Changing an antibody Fv against a RelE/ParE family toxin

The target is a type II toxin-antitoxin system RelE/ParE family toxin: MLRELLRLPRPVVERIQQTVESLSLDPRPPGAKKLTAREGYRVRVGNYRILYLVEDKSKLVRIYRLGDRKDVYR

The starting Fv, with VH and VL each numbered sequentially, is: VH: QVQLVQSGAEVKKPGASVKVSCKGSGYEFKFYTMHWVRQAPGQRLEWIGEIKPHKGKTKYNQKFKGRVTLTVDISASTAYMELSSLRSEDTAVYYCARFFSLLYGALDIWGQGTLVTVSS VL: DVVMTQSPLSLPVTPGEPASISCRSSQSILPNDPDNVLNWYLQKPGQSPQLLIYGISIRFSGVPDRFSGSGSGTDFTLKISRVEAEDVGVYYCMQRNKKSATFGQGTKVEIK

The predicted pose of the binder on its target:
Amino acid sequence: MLRELLRLPRPVVERIQQTVESLSLDPRPPGAKKLTAREGYRVRVGNYRILYLVEDKSKLVRIYRLGDRKDVYR
Amino acid sequence: QVQLVQSGAEVKKPGASVKVSCKGSGYEFKFYTMHWVRQAPGQRLEWIGEIKPHKGKTKYNQKFKGRVTLTVDISASTAYMELSSLRSEDTAVYYCARFFSLLYGALDIWGQGTLVTVSS
Amino acid sequence: DVVMTQSPLSLPVTPGEPASISCRSSQSILPNDPDNVLNWYLQKPGQSPQLLIYGISIRFSGVPDRFSGSGSGTDFTLKISRVEAEDVGVYYCMQRNKKSATFGQGTKVEIK
Repeated sequence: MLRELLRLPRPVVERIQQTVESLSLDPRPPGAKKLTAREGYRVRVGNYRILYLVEDKSKLVRIYRLGDRKDVYR
Repeated sequence: QVQLVQSGAEVKKPGASVKVSCKGSGYEFKFYTMHWVRQAPGQRLEWIGEIKPHKGKTKYNQKFKGRVTLTVDISASTAYMELSSLRSEDTAVYYCARFFSLLYGALDIWGQGTLVTVSS
Repeated sequence: DVVMTQSPLSLPVTPGEPASISCRSSQSILPNDPDNVLNWYLQKPGQSPQLLIYGISIRFSGVPDRFSGSGSGTDFTLKISRVEAEDVGVYYCMQRNKKSATFGQGTKVEIK
């Protein structure tokens, strides 16, 4: 969510960027969890969650949700 | 704190090659694509290409394909742009710029620029 | 390749007045397409370019709220609600897609 990203301190945004880039190298790192009630996976960055889809054949990772753990599953 | 520092100005003759360096500091170099952009005197900005440090994957402006090579040395946190078969039209300031990919992608940090002069 | 066309190319302004810069693309750019994006940069005299607006309308960190971006399709606008002396320089729109990036010609904003 753009609003969530715009509200975050710059160091947190840098960590999220690094996490997102790491998924392009390894889309299912040890901290990733496959979601049960919706498609895709989730990884954690502090109190934030990144929800994403993986297309293995094209090596594409598509981020569809970023948010605080309280809000991201709504 | 995040910065990109480029190598110094170069004077070259037509037909020579030039290699410009761009050292990043204050961030994790391997997690950001590096772009290269040039600006000839009085002209618009012109995109040259990009390189992803972790795999060395490149994309080039078709105008420069065959003459430009982008490389990185991750251990030195340094990107390089090499342009061969130089012409007088290649006289320009050459910039490196860090790509911030989150959501919409943008060039958020720019180097100071490197003047390359090609003259006979 | 996508062609980006800016107007005006020269924009003399009086401090405190609004300014508006147009950018037209040869191909449509959608607001929610991460593979086809529109950004704005400012190059102040003697300096490297700096990011102002990304994703058509999002101000970069530290950019004053007198700057705003808007548009859709092929037509995009950067507005400065009240121009200040520090706003002089050349403004560029830029389009990026999977293949390439293209800058507009630039709009030189100067105090008259």

Every structure and binding effect described here comes from computational prediction, and none has been measured.

Round 1. True or false: the VH Y32W variant is predicted to outperform the starting design?

Result: True. The starting design has no reliably placed complex, so the contacts of this CDR-H1 tyrosine are unknown. The tryptophan lies against E14, Q17 and Q18 on a target helix and hydrogen bonds to Q18. Its broad ring, which also carries a hydrogen bond donor, plausibly suits these long polar side chains. This variant becomes the parent sequence, the best design so far and the base for further changes.

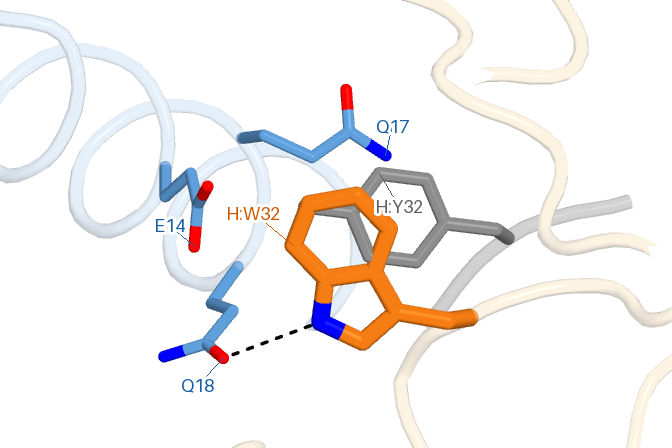
VH Y32W beside target E14, Q17 and Q18, with the old side chain in gray, the new one in orange and target residues in blue. Each close-up shows one of several predicted models, with close polar atoms joined by dashes; a bond that most other predictions lack is treated as absent in the text.

Round 2. Does VH R98W do anything to predicted binding?

Result: Yes, it weakens it greatly. In CDR-H3, VH R98 forms a salt bridge with target E14, although it also sits near the positive charge of target R10. With tryptophan there, the antibody can no longer be placed with confidence. Lost charge pairing is a likely cause, perhaps compounded by bulk. The parent sequence keeps its arginine.

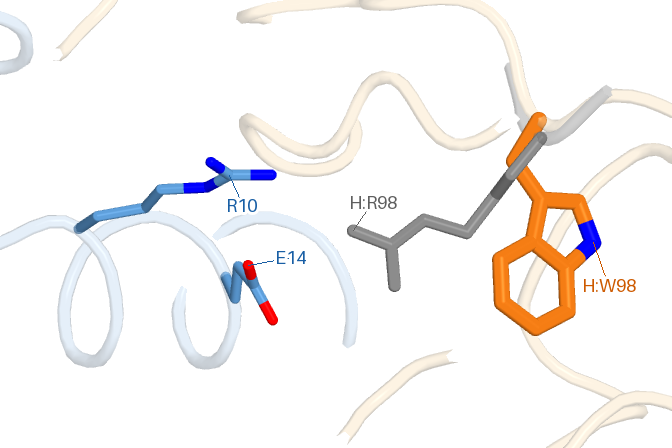
VH R98W laid onto the parent's pose, with target R10 and E14.

Round 3. Is VL S61W favourable or unfavourable for modelled binding?

Result: Favourable, by a wide margin. The CDR-L2 serine only grazes target R10, whereas tryptophan rests against R10 and V13 and hydrogen bonds to the backbone of target L8. Contacts appear elsewhere too: VH S101 hydrogen bonds to target Q17 and E21, and VL Y54 meets target L2. The larger side chain may help seat the whole Fv. The change joins the parent sequence.

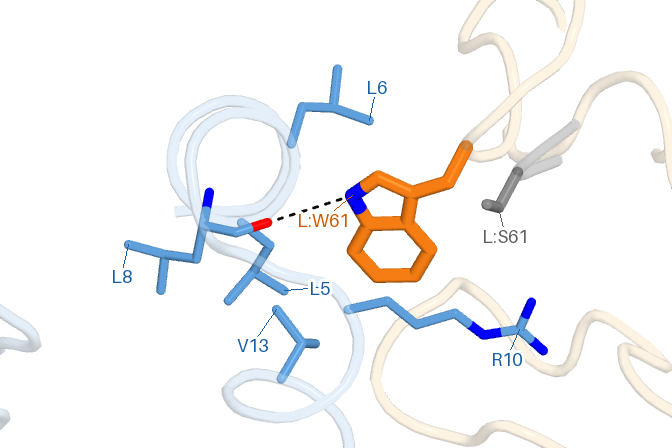
VL S61W with target L5, L6, L8, R10 and V13.

Round 4. What is the expected binding outcome of VL I58N?

Result: Probably unchanged binding. This CDR-L2 isoleucine lies against target L2 and L6. Asparagine makes no lasting contact, and VL Y54 also loses touch with target L2. These hydrophobic contacts appear dispensable here, but removing them brings no advantage, so the parent sequence stays.

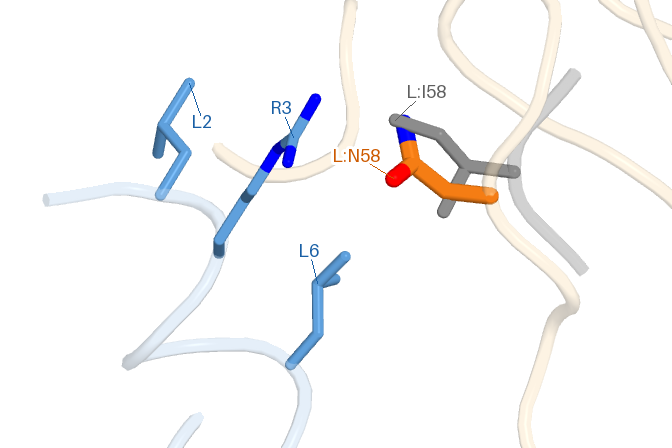
VL I58N with target L2, R3 and L6.

Round 5. What is the predicted effect on binding of VH W32K together with VH R98E?

Result: Negative, and strongly so. The pair removes both the ring that covers target E14, Q17 and Q18 and the arginine that pairs with E14, and no dependable binding pose remains. A glutamate at VH 98 could also repel target E14, though the damage cannot be divided between the changes. Neither is kept.

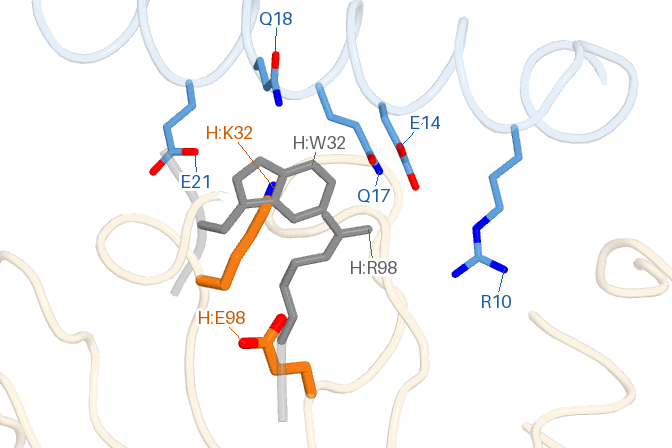
VH W32K and VH R98E with target R10, E14, Q17, Q18 and E21.

Round 6. Say VH E28D and VL Y54V go into the binder. Gain, loss, or no real change in predicted binding?

Result: Gain. In CDR-H1, the shorter aspartate keeps the backbone hydrogen bond to target Q18 but gives up the glutamate's packing against it. In the VL framework, valine touches target L2 and L6, as tyrosine does. The new contacts come from VH L103 in CDR-H3, which settles against target L2, L5 and L6. A smaller residue at VL 54 may let that loop reach the leucine patch, but neither change is tested alone. Both enter the parent sequence.

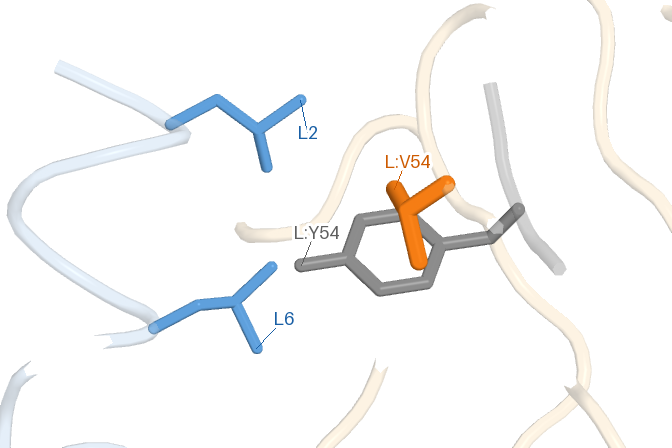
VL Y54V with target L2 and L6.

Round 7. True or false: VH D108L is expected to bind better than the parent sequence?

Result: False, it is expected to underperform. The CDR-H3 aspartate forms a salt bridge with target R10, which leucine hardly reaches. VH D28 also loses its hydrogen bond to target Q18, VH W32 its packing against that residue, and VH L103 its contact with target L5. The salt bridge seems worth more than any relief from removing a negative charge near target E14. The aspartate stays.

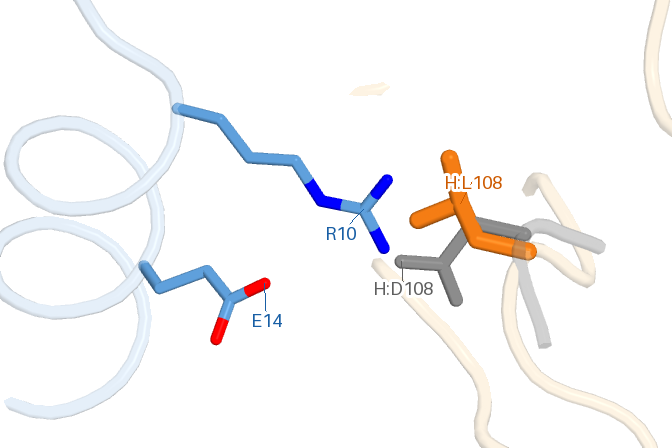
VH D108L with target R10 and E14.

Round 8. Does VH R98Y make any difference to computed binding?

Result: Yes, it weakens it. Tyrosine only brushes target R10 and E14, and the salt bridge is gone. VH W32 lets go of target Q18 and VL V54 of target L6. New contacts, from VH L103 to target V13 and from VL F60 to target L6, evidently do not compensate. As in round 2, an aromatic ring seems a poor substitute for the positive charge, and the change is dropped.

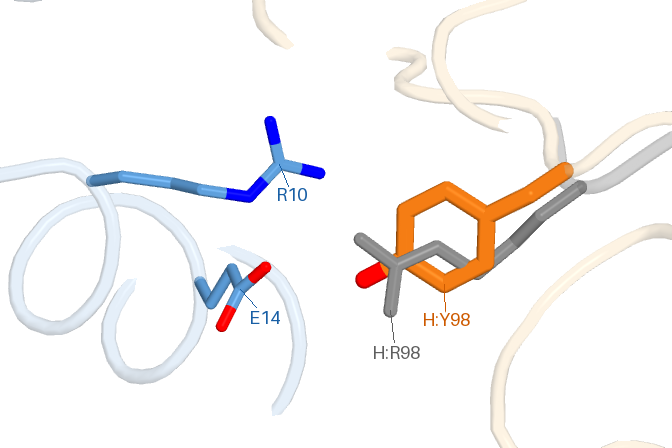
VH R98Y with target R10 and E14.

Round 9. Would VH F31L be favourable or unfavourable for predicted binding?

Result: Neither; it looks neutral. Phenylalanine and leucine at this CDR-H1 position both lie against target Q18, E21 and S22, suggesting that a sizeable hydrophobic side chain is enough and the ring is optional. The parent sequence retains phenylalanine.

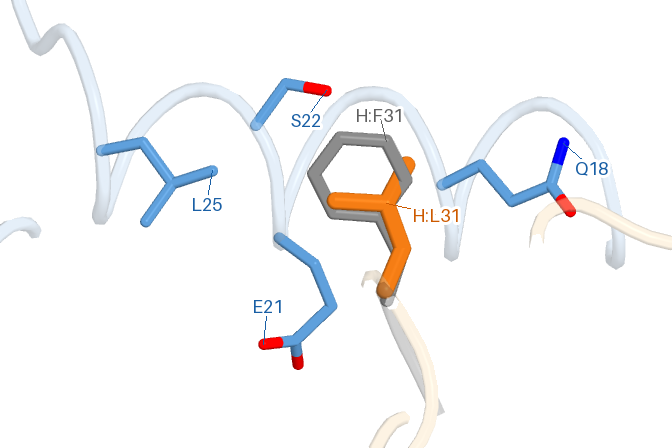
VH F31L with target Q18, E21, S22 and L25.

Round 10. What binding outcome is expected from VH R98T plus VH L103V?

Result: Probably much diminished binding. Threonine cannot replace the arginine's salt bridge to target E14, and valine has less reach than the leucine that touches target L2, L5 and L6. The variant finds no convincing position on the target. Since replacing VH R98 alone is already harmful in other rounds, the valine's share is unknown. Both changes are discarded.

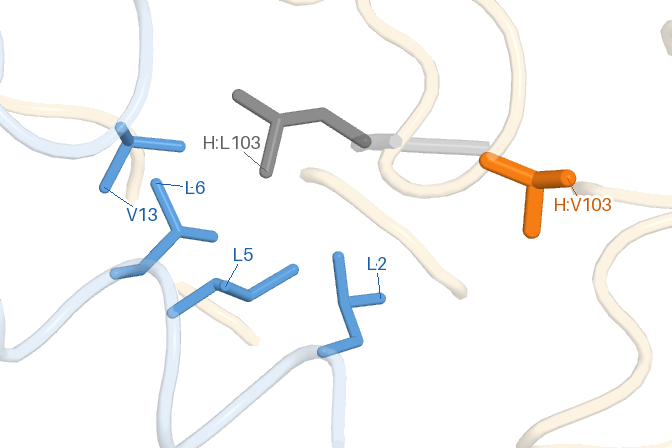
VH L103V laid onto the parent's pose, with target L2, L5, L6 and V13.

Round 11. What is the modelled effect of VH S101N on binding?

Result: Neutral. This CDR-H3 serine hydrogen bonds to target Q17 and E21 through its side chain, and to Q17 through its backbone. Asparagine keeps the backbone bond and the bond to E21, so the side chain's link to Q17 appears expendable. The parent sequence is unchanged.

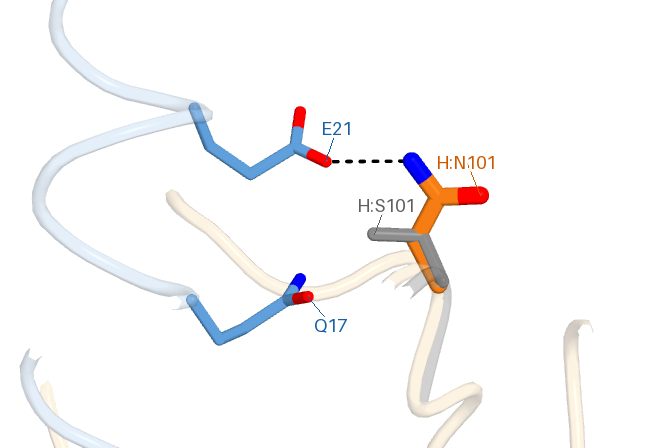
VH S101N with target Q17 and E21.

Round 12. Suppose the binder carries VL R59I. Is the prediction a gain, a loss, or no real change in binding?

Result: No real change. Arginine and isoleucine alike make only glancing contact with target L6 from this CDR-L2 position, which probably explains why such different side chains fare the same. The change is not carried forward.

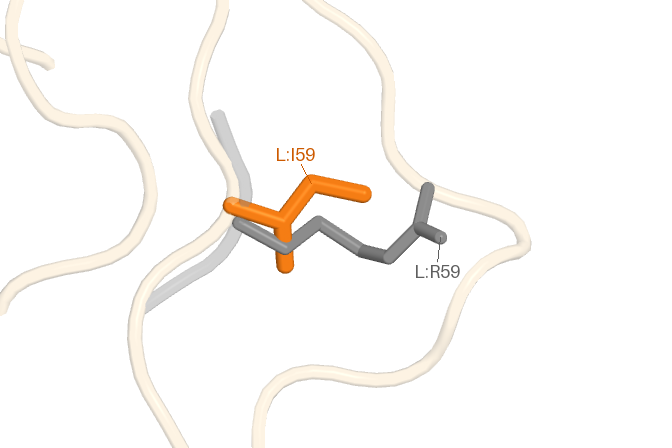
VL R59I, with no target residue close enough to be drawn.

Round 13. True or false: combining VL I58N and VL W61S is predicted to improve on the parent's binding?

Result: False, the two roughly tie. VL I58 touches target L2, R3 and L6, while asparagine keeps only L6. VL W61 lies against target L6, R10 and V13 and hydrogen bonds to the backbone of L6 and L8, while serine merely skims L6 and R10. VH S101 also loses its backbone bond to target Q17, and VL V54 its contact with target L6.

The contacts do not explain this tie, especially after the large gain in round 3. The changes from round 6 may make the tryptophan less necessary, but that is untested. The parent sequence keeps VL I58 and VL W61.

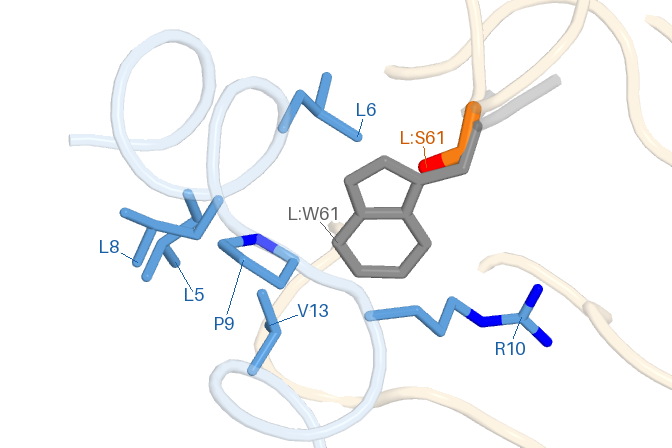
VL W61S with target L5, L6, L8, P9, R10 and V13.

Round 14. Do VH Y104N and VH D108L together do anything to predicted binding?

Result: Yes, they weaken it. In CDR-H3, asparagine at VH 104 preserves the tyrosine's contact with target L2. Leucine at VH 108 rests against target R10 but cannot form the aspartate's salt bridge. VH D28 loses its bond to target Q18, VL F60 replaces VL V54 against target L6, and VH R98 is no longer near target R10. Round 7 suggests that VH D108L could account for the decline, leaving the effect of VH Y104N uncertain. Neither is adopted.

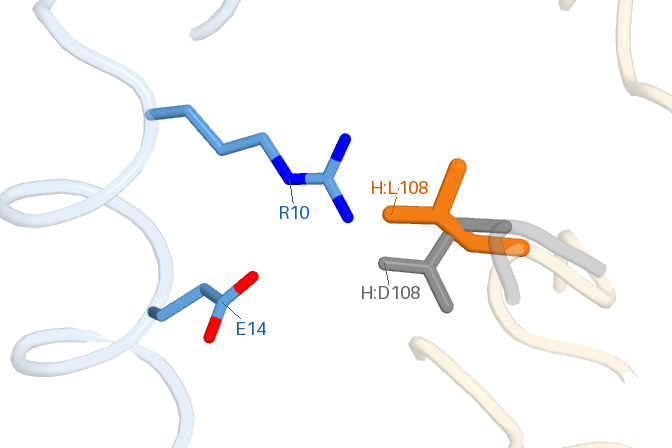
VH D108L with target R10 and E14.

Round 15. Is VH W32T with VL I58Q favourable or unfavourable for computed binding?

Result: Unfavourable. Threonine holds none of the tryptophan's contacts with target E14, Q17 and Q18. Nearby, VH D28 loses its bond to target Q18, and VH F31 its packing against Q18 and S22. Glutamine at VL 58 still touches target L2 and R3, though not L6. The loosening of CDR-H1 points to VH W32T as the likelier cause, although it is not tested alone. The parent sequence stands.

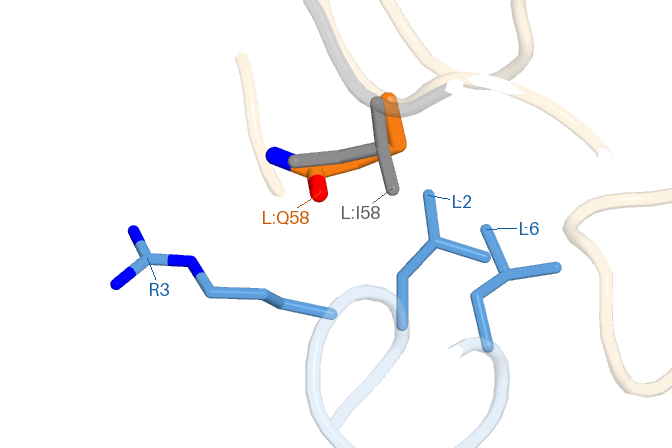
VL I58Q with target L2, R3 and L6.

The best design overall comes from round 6 and carries VH E28D, VH Y32W, VL Y54V and VL S61W. It is predicted to bind far better than the start, with moderate confidence in its interface.

Its sequence is: VH: QVQLVQSGAEVKKPGASVKVSCKGSGYDFKFWTMHWVRQAPGQRLEWIGEIKPHKGKTKYNQKFKGRVTLTVDISASTAYMELSSLRSEDTAVYYCARFFSLLYGALDIWGQGTLVTVSS VL: DVVMTQSPLSLPVTPGEPASISCRSSQSILPNDPDNVLNWYLQKPGQSPQLLIVGISIRFWGVPDRFSGSGSGTDFTLKISRVEAEDVGVYYCMQRNKKSATFGQGTKVEIK

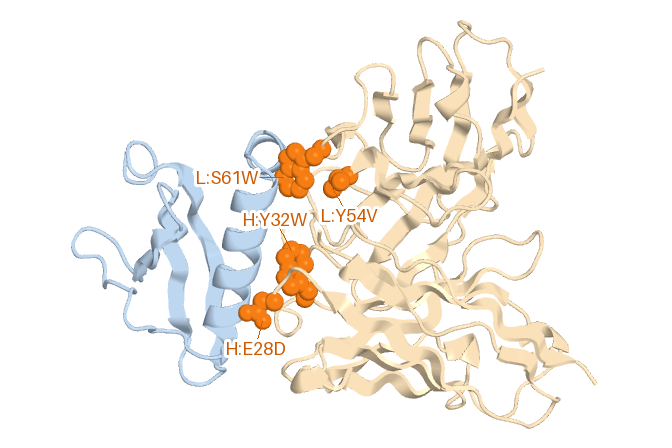
The whole final complex, with the target in pale blue, the binder in pale orange and side chains that differ from the start as orange spheres.

Against this target, the predictions favour complementary charges in CDR-H3, with arginine at VH 98 facing target E14 and aspartate at VH 108 facing target R10. They also favour tryptophan at VH 32, spread over target E14, Q17 and Q18. Along the same helix, VH 31 accepts phenylalanine or leucine, and VH 101 accepts serine or asparagine as a hydrogen bonding partner.

Target L2, L5 and L6 offer a hydrophobic patch, met in the best design by VH L103 and a compact VL V54, whose benefit is seen only alongside VH D28. Tryptophan at VL 61 helps greatly when introduced, though its value seems to depend on the surrounding sequence. VL 58 tolerates asparagine, and VL 59 isoleucine.

The changes to avoid are those that remove the charge at VH 98 or VH 108, or the large ring at VH 32. Every variant that does so, alone or in combination, is predicted to bind less well.